# An antibody Fv against an S4 domain protein

The target was the RNA-binding S4 domain-containing protein of Fertoeibacter niger: MRARREPVPSPRPLIRLDKWLVQARFVKTRSLAAELVDSGHVRVNGQRSAKPAQAVGPGDVLVFPQGNRIRMVRITGVALRRGSASDALALYLDLDAQVAVAEDVPPIAPPDG

The starting antibody Fv was: VH: QVQLVQSGAEVKKPGSSVKVSCKASGGTSKKHSTSWVRQAPGQGLEWMGWILPFLGAANYAQKFQGRVIITADESSNTAYMELNSLKSEDTAVYYCAKEGKSSDSDSDSDIRIGFAIWGQGTMVTVSS VL: DIVLTQTPLSLPVSLGDQASISCRSSQSLLFNNNFDDLHWYLQKPGQSPKLLIYKVSNRASGVPDRFSGSGSGTDFTLKISRVEAEDLGVYFCSQMVSPTLITFGAGTKLELK

The two are predicted to dock like this:
Amino acid sequence: MRARREPVPSPRPLIRLDKWLVQARFVKTRSLAAELVDSGHVRVNGQRSAKPAQAVGPGDVLVFPQGNRIRMVRITGVALRRGSASDALALYLDLDAQVAVAEDVPPIAPPDG
Amino acid sequence: QVQLVQSGAEVKKPGSSVKVSCKASGGTSKKHSTSWVRQAPGQGLEWMGWILPFLGAANYAQKFQGRVIITADESSNTAYMELNSLKSEDTAVYYCAKEGKSSDSDSDSDIRIGFAIWGQGTMVTVSS
Amino acid sequence: DIVLTQTPLSLPVSLGDQASISCRSSQSLLFNNNFDDLHWYLQKPGQSPKLLIYKVSNRASGVPDRFSGSGSGTDFTLKISRVEAEDLGVYFCSQMVSPTLITFGAGTKLELK
């Protein structure tokens, strides 16, 4: 079936939400990423998600906690495998200035811990 | 089915600190965030912040930045809220609360239903 | 910050009356025609708040069907078709749309005339 000869738009590559959070280095392990999503504190395009397998890809806006901050990012890429830290930065555009969020807070562990 | 039991009432002097505990028991919701909400006498409800203990992630309302520390001990299923540099306007009942899931489905992972689970409250009185 | 304004602040009633409580948001809570994260709580004297209605119109477990919620965007309403003595107390609306700050309305006290 070739109805027309437009340039094929690249199919939007999709990946599980929990996997993407690990590949972008926001969360260290898939298990922790899945727990974060299950907590209901990750939003995809404004909607709370509790499904670690939810498909996400370029153009989606994620809001989620990391450490003592709320992050807001737009996905710009997905990876087949986890890459370097610099590779992870290429996977999103940081939108944090648009989040009405509290200032930095002390780490959960005490300074001597 | 999750229950939240808080530590007892406290009387504090201005400038001191208070640490309120909130122990969770029962149910599968123990790993969800714990929020802290306070209510001054005759006043409304004011959200202070929350913690996800398994990630060590805490977030605070801007009003309390620098004065509140929310922590958790995952091994005892207990969250703590510490408020420093107490003032008389900090006199309030302090609640811990957790979001629930739909009561009709424990497999419905997409539904969060607001603060369905509340502790009994801890009165903190700040007076000279 | 998303400010929730409740009206009236005090609502005197007789038992059997219909009651209507308004919650107005300073910003739209609507996203992509999904249900808003606007919730209603009832607090009786000396008790913790109890969840009454979640996501605008869904009754929490054990809540009688005389309670109904409605609204979208900025304007939300809680109705009690026939007030009973156990319904007296303070009603709060709350939003969890903001990822950084949960806010509550100031409350509406439902009390006997």

All structures and binding outcomes described here were computed, not measured. Numbering is sequential along each chain. Binder residues are marked VH or VL, and unmarked residues belong to the target.

The site ran from a helix spanning L32 to S39, through H41, to strands bearing R43, R48, V63, P65 and I70. At the start, VH F54 and VH L55 lay against the helix, while VH W50 covered H41 and P65. VH E99 paired with R48, VH K101 paired with D38, and the CDR-L3 backbone hydrogen-bonded to R43. This Fv served as the first lead.

## 1. VL S98T and VL T100S

Both swaps fell in CDR-L3, where VL S98 grazed R43 and VL T100 rested on I70. Upon these swaps, the complex was predicted to form far less readily. No reliable pose emerged. The loop may have been sensitive to small changes in shape, but neither swap could be blamed individually.

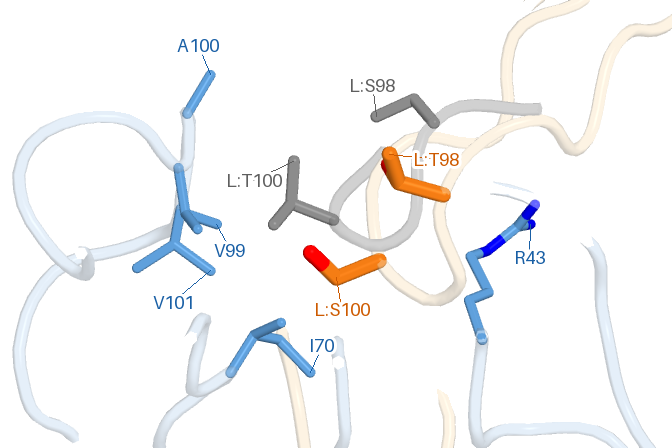
VL T100S and VL S98T are laid onto the earlier pose, with old side chains gray, new ones orange, and target residues, including R43 and I70, blue. These views use one predicted model apiece and draw its polar contacts as dashes; the text follows the consensus of the predictions, so the two can differ.

## 2. VL M96K

VL M96, in CDR-L3, hydrogen-bonded to R43 through its backbone. The swap to lysine appeared to impair predicted binding severely. The Fv could not be placed with confidence, perhaps because the added positive charge sat poorly near R43 and R48.

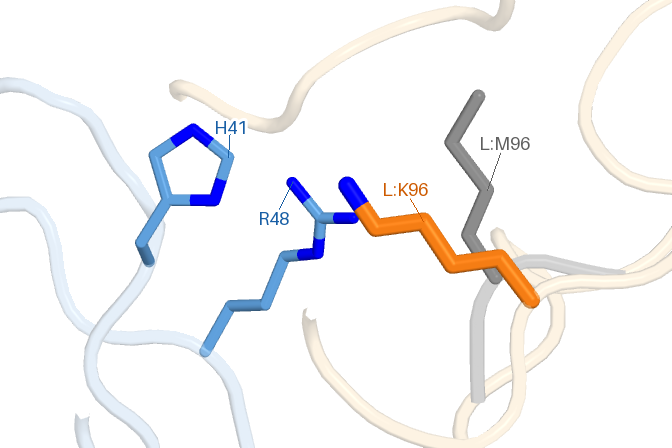
VL M96K is shown with target H41 and R48.

## 3. VH H32L and VH A58T

VH H32, in CDR-H1, brushed D38 and S39, while VH A58, in CDR-H2, just reached G67 and N68. Together the swaps seemed to enhance computed affinity greatly, and this design became the current lead.

VH T58 made a backbone-to-backbone hydrogen bond with G67, VH W50 gained packing on I70, and VH L32 had no lasting contact. CDR-H2 may have settled more snugly, although the two swaps were not tested apart.

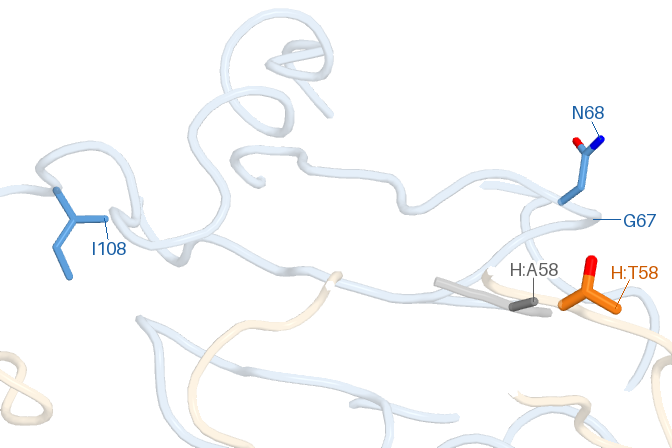
VH A58T is shown with target G67, N68 and I108.

## 4. VL D37E

VL D37, in CDR-L1, only skimmed R48. The glutamate variant's modelled grip was tighter than before, and it became the current lead.

VL E37 lay against R48 and formed a salt bridge with it, probably because the extra methylene brought the carboxylate within reach. Elsewhere, VH S109 gained a hydrogen bond to Q47, VH D110 a backbone bond with R48, and VL F31 contact with P107.

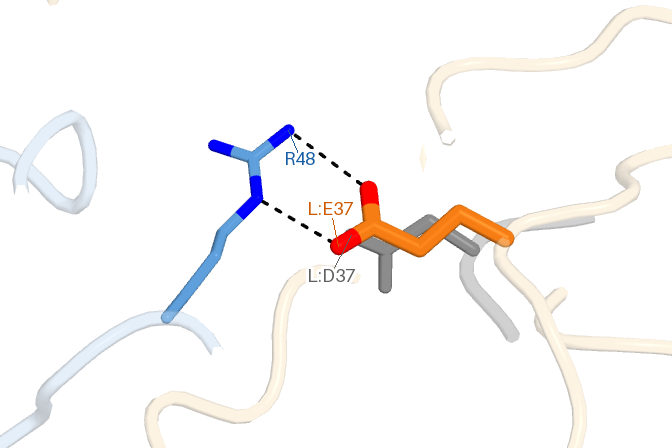
VL D37E is shown with target R48.

## 5. VL P99D

VL P99, in CDR-L3, sat against R43 and V63. Upon the swap to aspartate, the complex was expected to form far less readily than with the current lead.

VL D99 made salt bridges with R43 and R48 but left V63, and the bridge from VH E99 to R48 was among the contacts lost. The new acid may have competed for an arginine that already had partners, while sacrificing proline's rigidity and nonpolar surface.

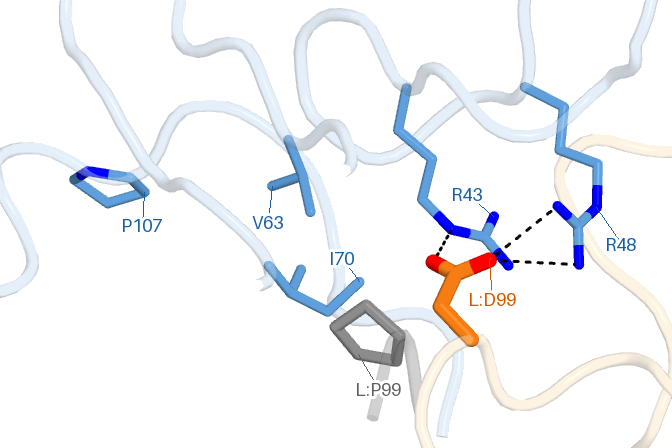
VL P99D is shown with target R43, R48 and V63.

## 6. VH K31S

VH K31, in CDR-H1, leaned on E35. Serine appeared to impair predicted binding sharply, and the current lead stood.

VH S31 touched D38 and hydrogen-bonded to it, but VH F54 left S39, and the bonds from VH S109 and VH D110 disappeared. Removing a positive charge beside the acidic helix may have been costly in this sequence context.

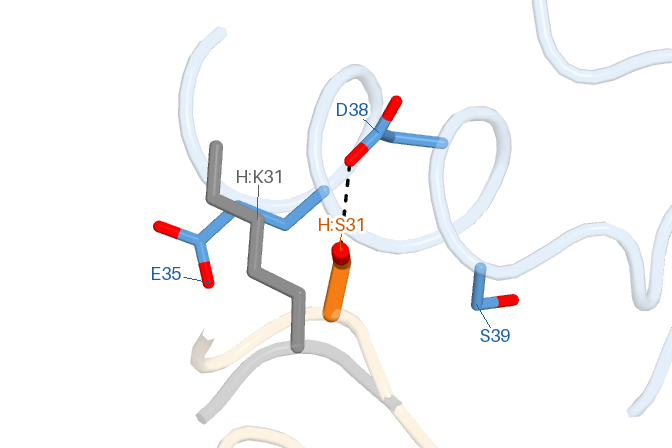
VH K31S is shown with target E35, D38 and S39.

## 7. VL S28G

VL S28, in CDR-L1, had no regular partner on the target. Glycine seemed to leave computed affinity about intact, and the swap was not kept.

VL G28 was equally unengaged. VH D110 came near the like-charged D38, and its backbone bond to R48 vanished, as did the bond from VH S109 to Q47. Those bonds therefore probably mattered little.

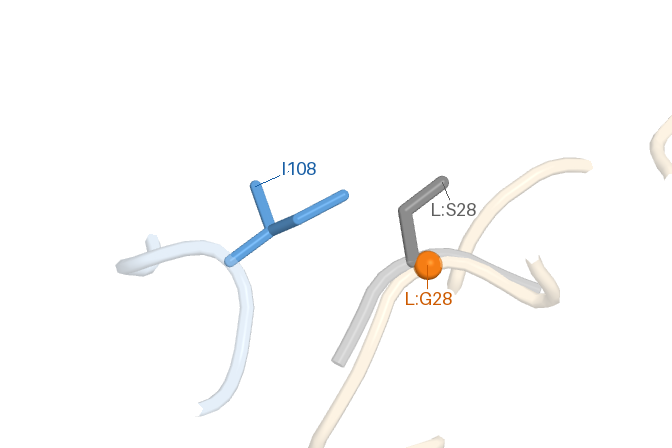
VL S28G is shown with target I108.

## 8. VH K101T, VH D106N, VH D108N and VL F31V

In CDR-H3, VH K101 paired with D38, VH D106 had no stable contact, and VH D108 bonded to the A50 backbone and touched Q54. VL F31, in CDR-L1, covered N45, G46, P106 and P107. This variant's predicted grip was far looser than the current lead's.

Among the new residues, only VH N108 kept even a glancing contact, with K51. Losing the salt bridge and the aromatic packing plausibly hurt, but their shares could not be separated.

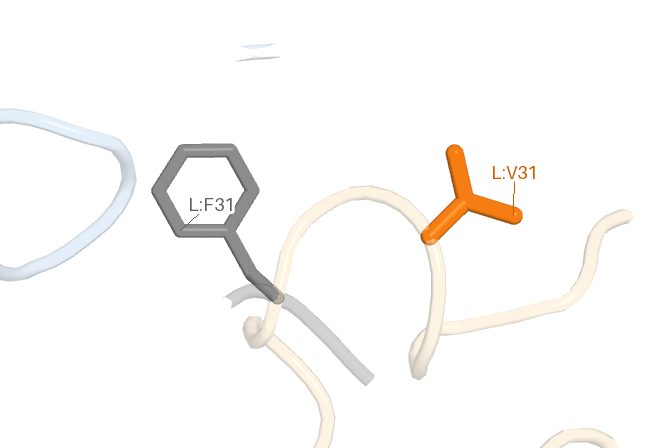
VL F31V is shown with the old binder laid onto the new pose and no target residue near enough to draw.

## 9. VH N59R, VH S105P, VH S107E and VH R112E

VH N59, in CDR-H2, rested on I70. In CDR-H3, VH S105 grazed A50, VH S107 grazed A50 and K51, and VH R112 bonded to the backbone of D38 and S39 while lying against the like-charged R48. Upon these swaps, the modelled complex formed far less readily.

No dependable pose was found. Glutamate might have suited R48 yet repelled D38, though any of the other swaps could have been responsible.

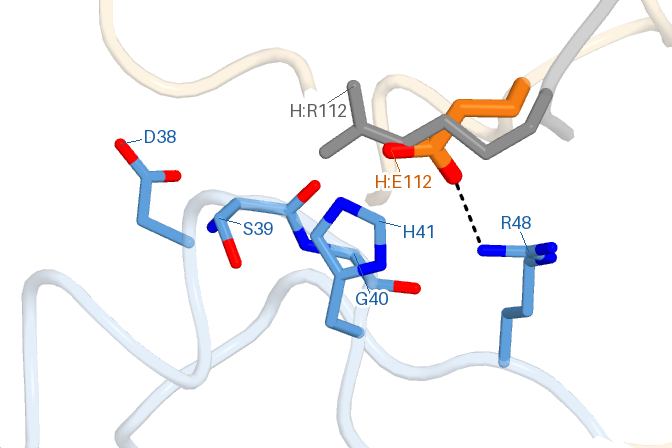
VH R112E is shown with target D38, S39, G40, H41 and R48.

## 10. VH T58R and VL N34T

VH T58 held the backbone bond with G67, and VL N34, in CDR-L1, hydrogen-bonded to Q47. The pair of swaps appeared to impair computed binding greatly and was dropped.

Both bonds survived, with VH R58 adding packing on N68 and VL T34 on Q47. However, the pose shifted, parting VH W50 from I70, VH L52 from H41 and VH F54 from S39. The local gains probably could not repay that lost CDR-H2 packing.

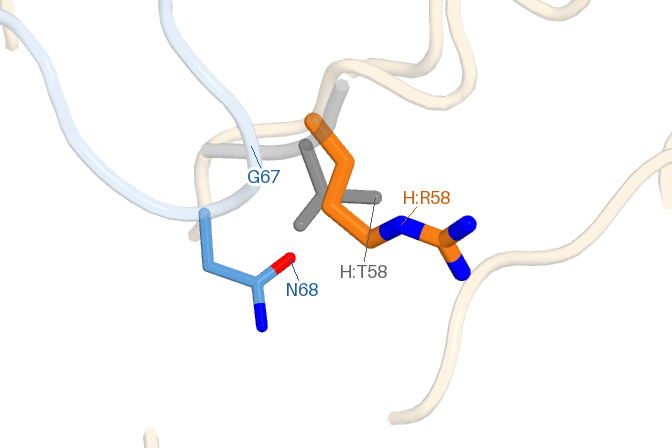
VH T58R is shown with target G67 and N68.

## 11. VH L52W, VH E99Y, VH S105A and VH D106N

VH L52, in CDR-H2, lay on H41. In CDR-H3, VH E99 paired with R48, VH S105 brushed A50, and VH D106 had no settled partner. The swaps seemed to diminish predicted affinity steeply, leaving the current lead in place.

The variant's pose was uncertain. Crowding by tryptophan and removal of an acid from R48 were both plausible causes.

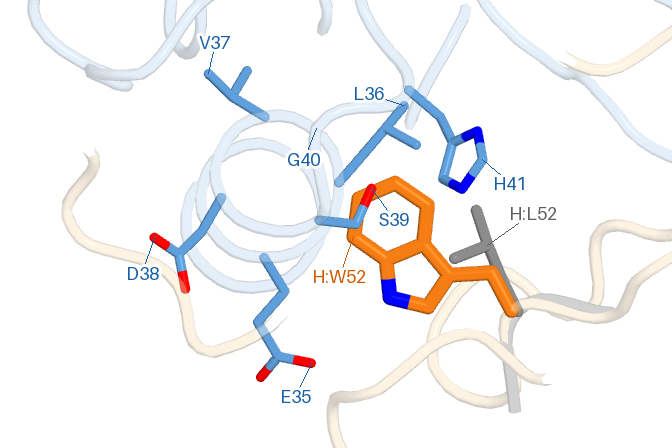
VH L52W is laid onto the earlier pose beside target residues E35 through H41.

## 12. VL N33G

VL N33, in CDR-L1, made no persistent contact. The glycine variant's expected grip was essentially no tighter or looser than before, and the current lead was retained. VL G33 also stayed unengaged, suggesting that this side chain contributed little.

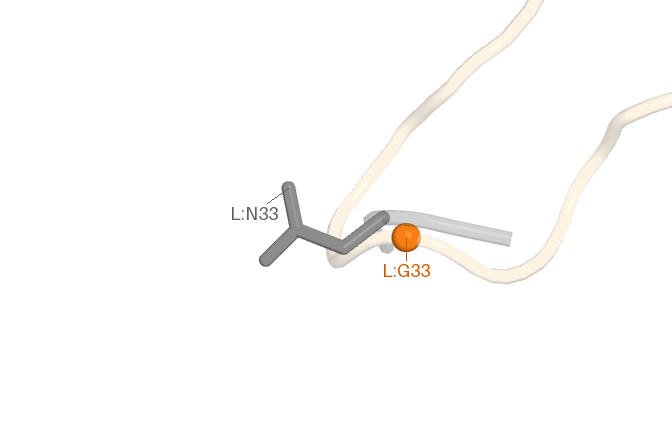
VL N33G is shown with no target residue close enough to draw.

## 13. VH T28V, VH K31S, VH R112Y and VL N34S

In CDR-H1, VH T28 had no regular contact and VH K31 touched E35. VH R112 bonded to the backbone of D38 and S39 beside R48, and VL N34 bonded to Q47. Upon these swaps, the complex was predicted to form more readily, and all four passed into the current lead.

VH Y112 hydrogen-bonded to the backbone of D38 and G40 and spread across S39, G40, R48 and A50. VH S31 touched E35 and bonded to D38, VL S34 only grazed Q47, and VH V28 remained unengaged. Tyrosine plausibly relieved repulsion from R48 while adding packing, but it was not tested alone. VH K31S had fared badly by itself, so its cost was apparently offset or altered by its companions.

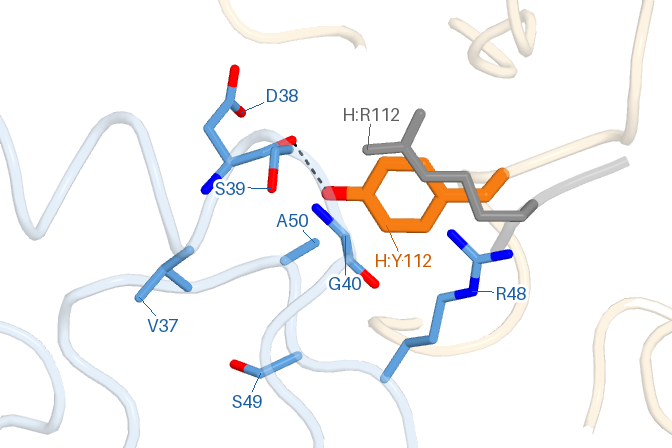
VH R112Y is shown with target D38, S39, G40, R48 and A50.

## 14. VL D36W and VL L101I

Neither VL D36, in CDR-L1, nor VL L101, in CDR-L3, consistently touched the target. The swaps appeared to impair modelled binding and were set aside. VL W36 reached P110, while VL I101 found no partner. These contacts did not explain the decline.

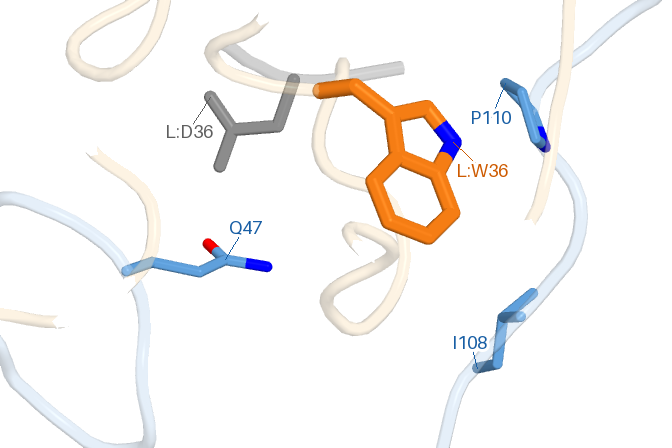
VL D36W is shown with target Q47, I108 and P110.

## 15. VL F31Y

In the current lead, VL F31 lay against G46 and P107. Tyrosine seemed to leave predicted affinity roughly intact and was not adopted. VL Y31 covered N45 and G46, suggesting that either aromatic ring could serve here.

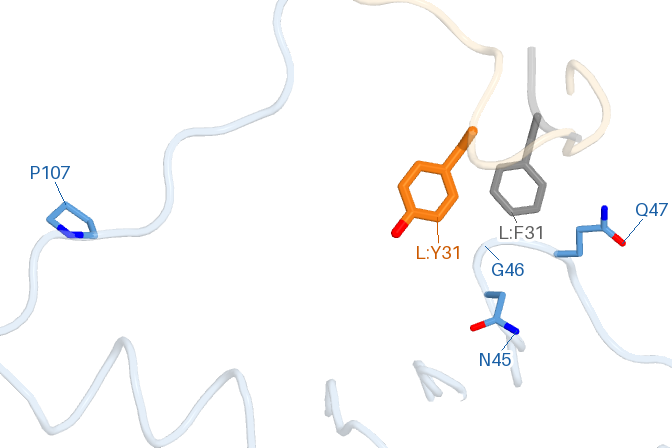
VL F31Y is shown with target N45, G46, Q47 and P107.

## What this target wanted from a binder

Design 13 was the best overall, with a confidently modelled interface and far better predicted binding than the starting Fv. It carried VH T28V, VH K31S, VH H32L, VH A58T, VH R112Y, VL N34S and VL D37E.

Its sequence was: VH: QVQLVQSGAEVKKPGSSVKVSCKASGGVSKSLSTSWVRQAPGQGLEWMGWILPFLGATNYAQKFQGRVIITADESSNTAYMELNSLKSEDTAVYYCAKEGKSSDSDSDSDIYIGFAIWGQGTMVTVSS VL: DIVLTQTPLSLPVSLGDQASISCRSSQSLLFNNSFDELHWYLQKPGQSPKLLIYKVSNRASGVPDRFSGSGSGTDFTLKISRVEAEDLGVYFCSQMVSPTLITFGAGTKLELK

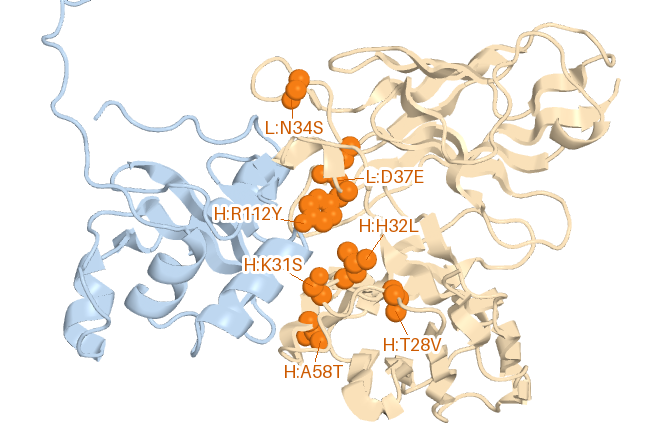
The final complex is shown with the target pale blue, the binder pale orange, and side chains that differ from the start as orange spheres.

The predictions favored acids long enough to reach R48, at VH E99 and VL E37, with a neutral aromatic beside them at VH Y112. Complementary charges also joined VH K101 to D38 and VH D108 to K51.

Nonpolar side chains at VH W50, VH L52, VH F54 and VH L55 covered the helix, H41, P65 and I70, while VH T58 met the G67 backbone. The favored designs kept an aromatic ring at VL position 31 and left CDR-L3 unchanged, with its backbone on R43, VL P99 on V63 and VL T100 on I70.

The predictions disfavored new charges at VL positions 96 and 99, VH K31S on its own, and combinations that removed established salt bridges or disturbed CDR-H2 packing. A new salt bridge or hydrogen bond did not ensure better predicted binding when existing contacts were lost along the way.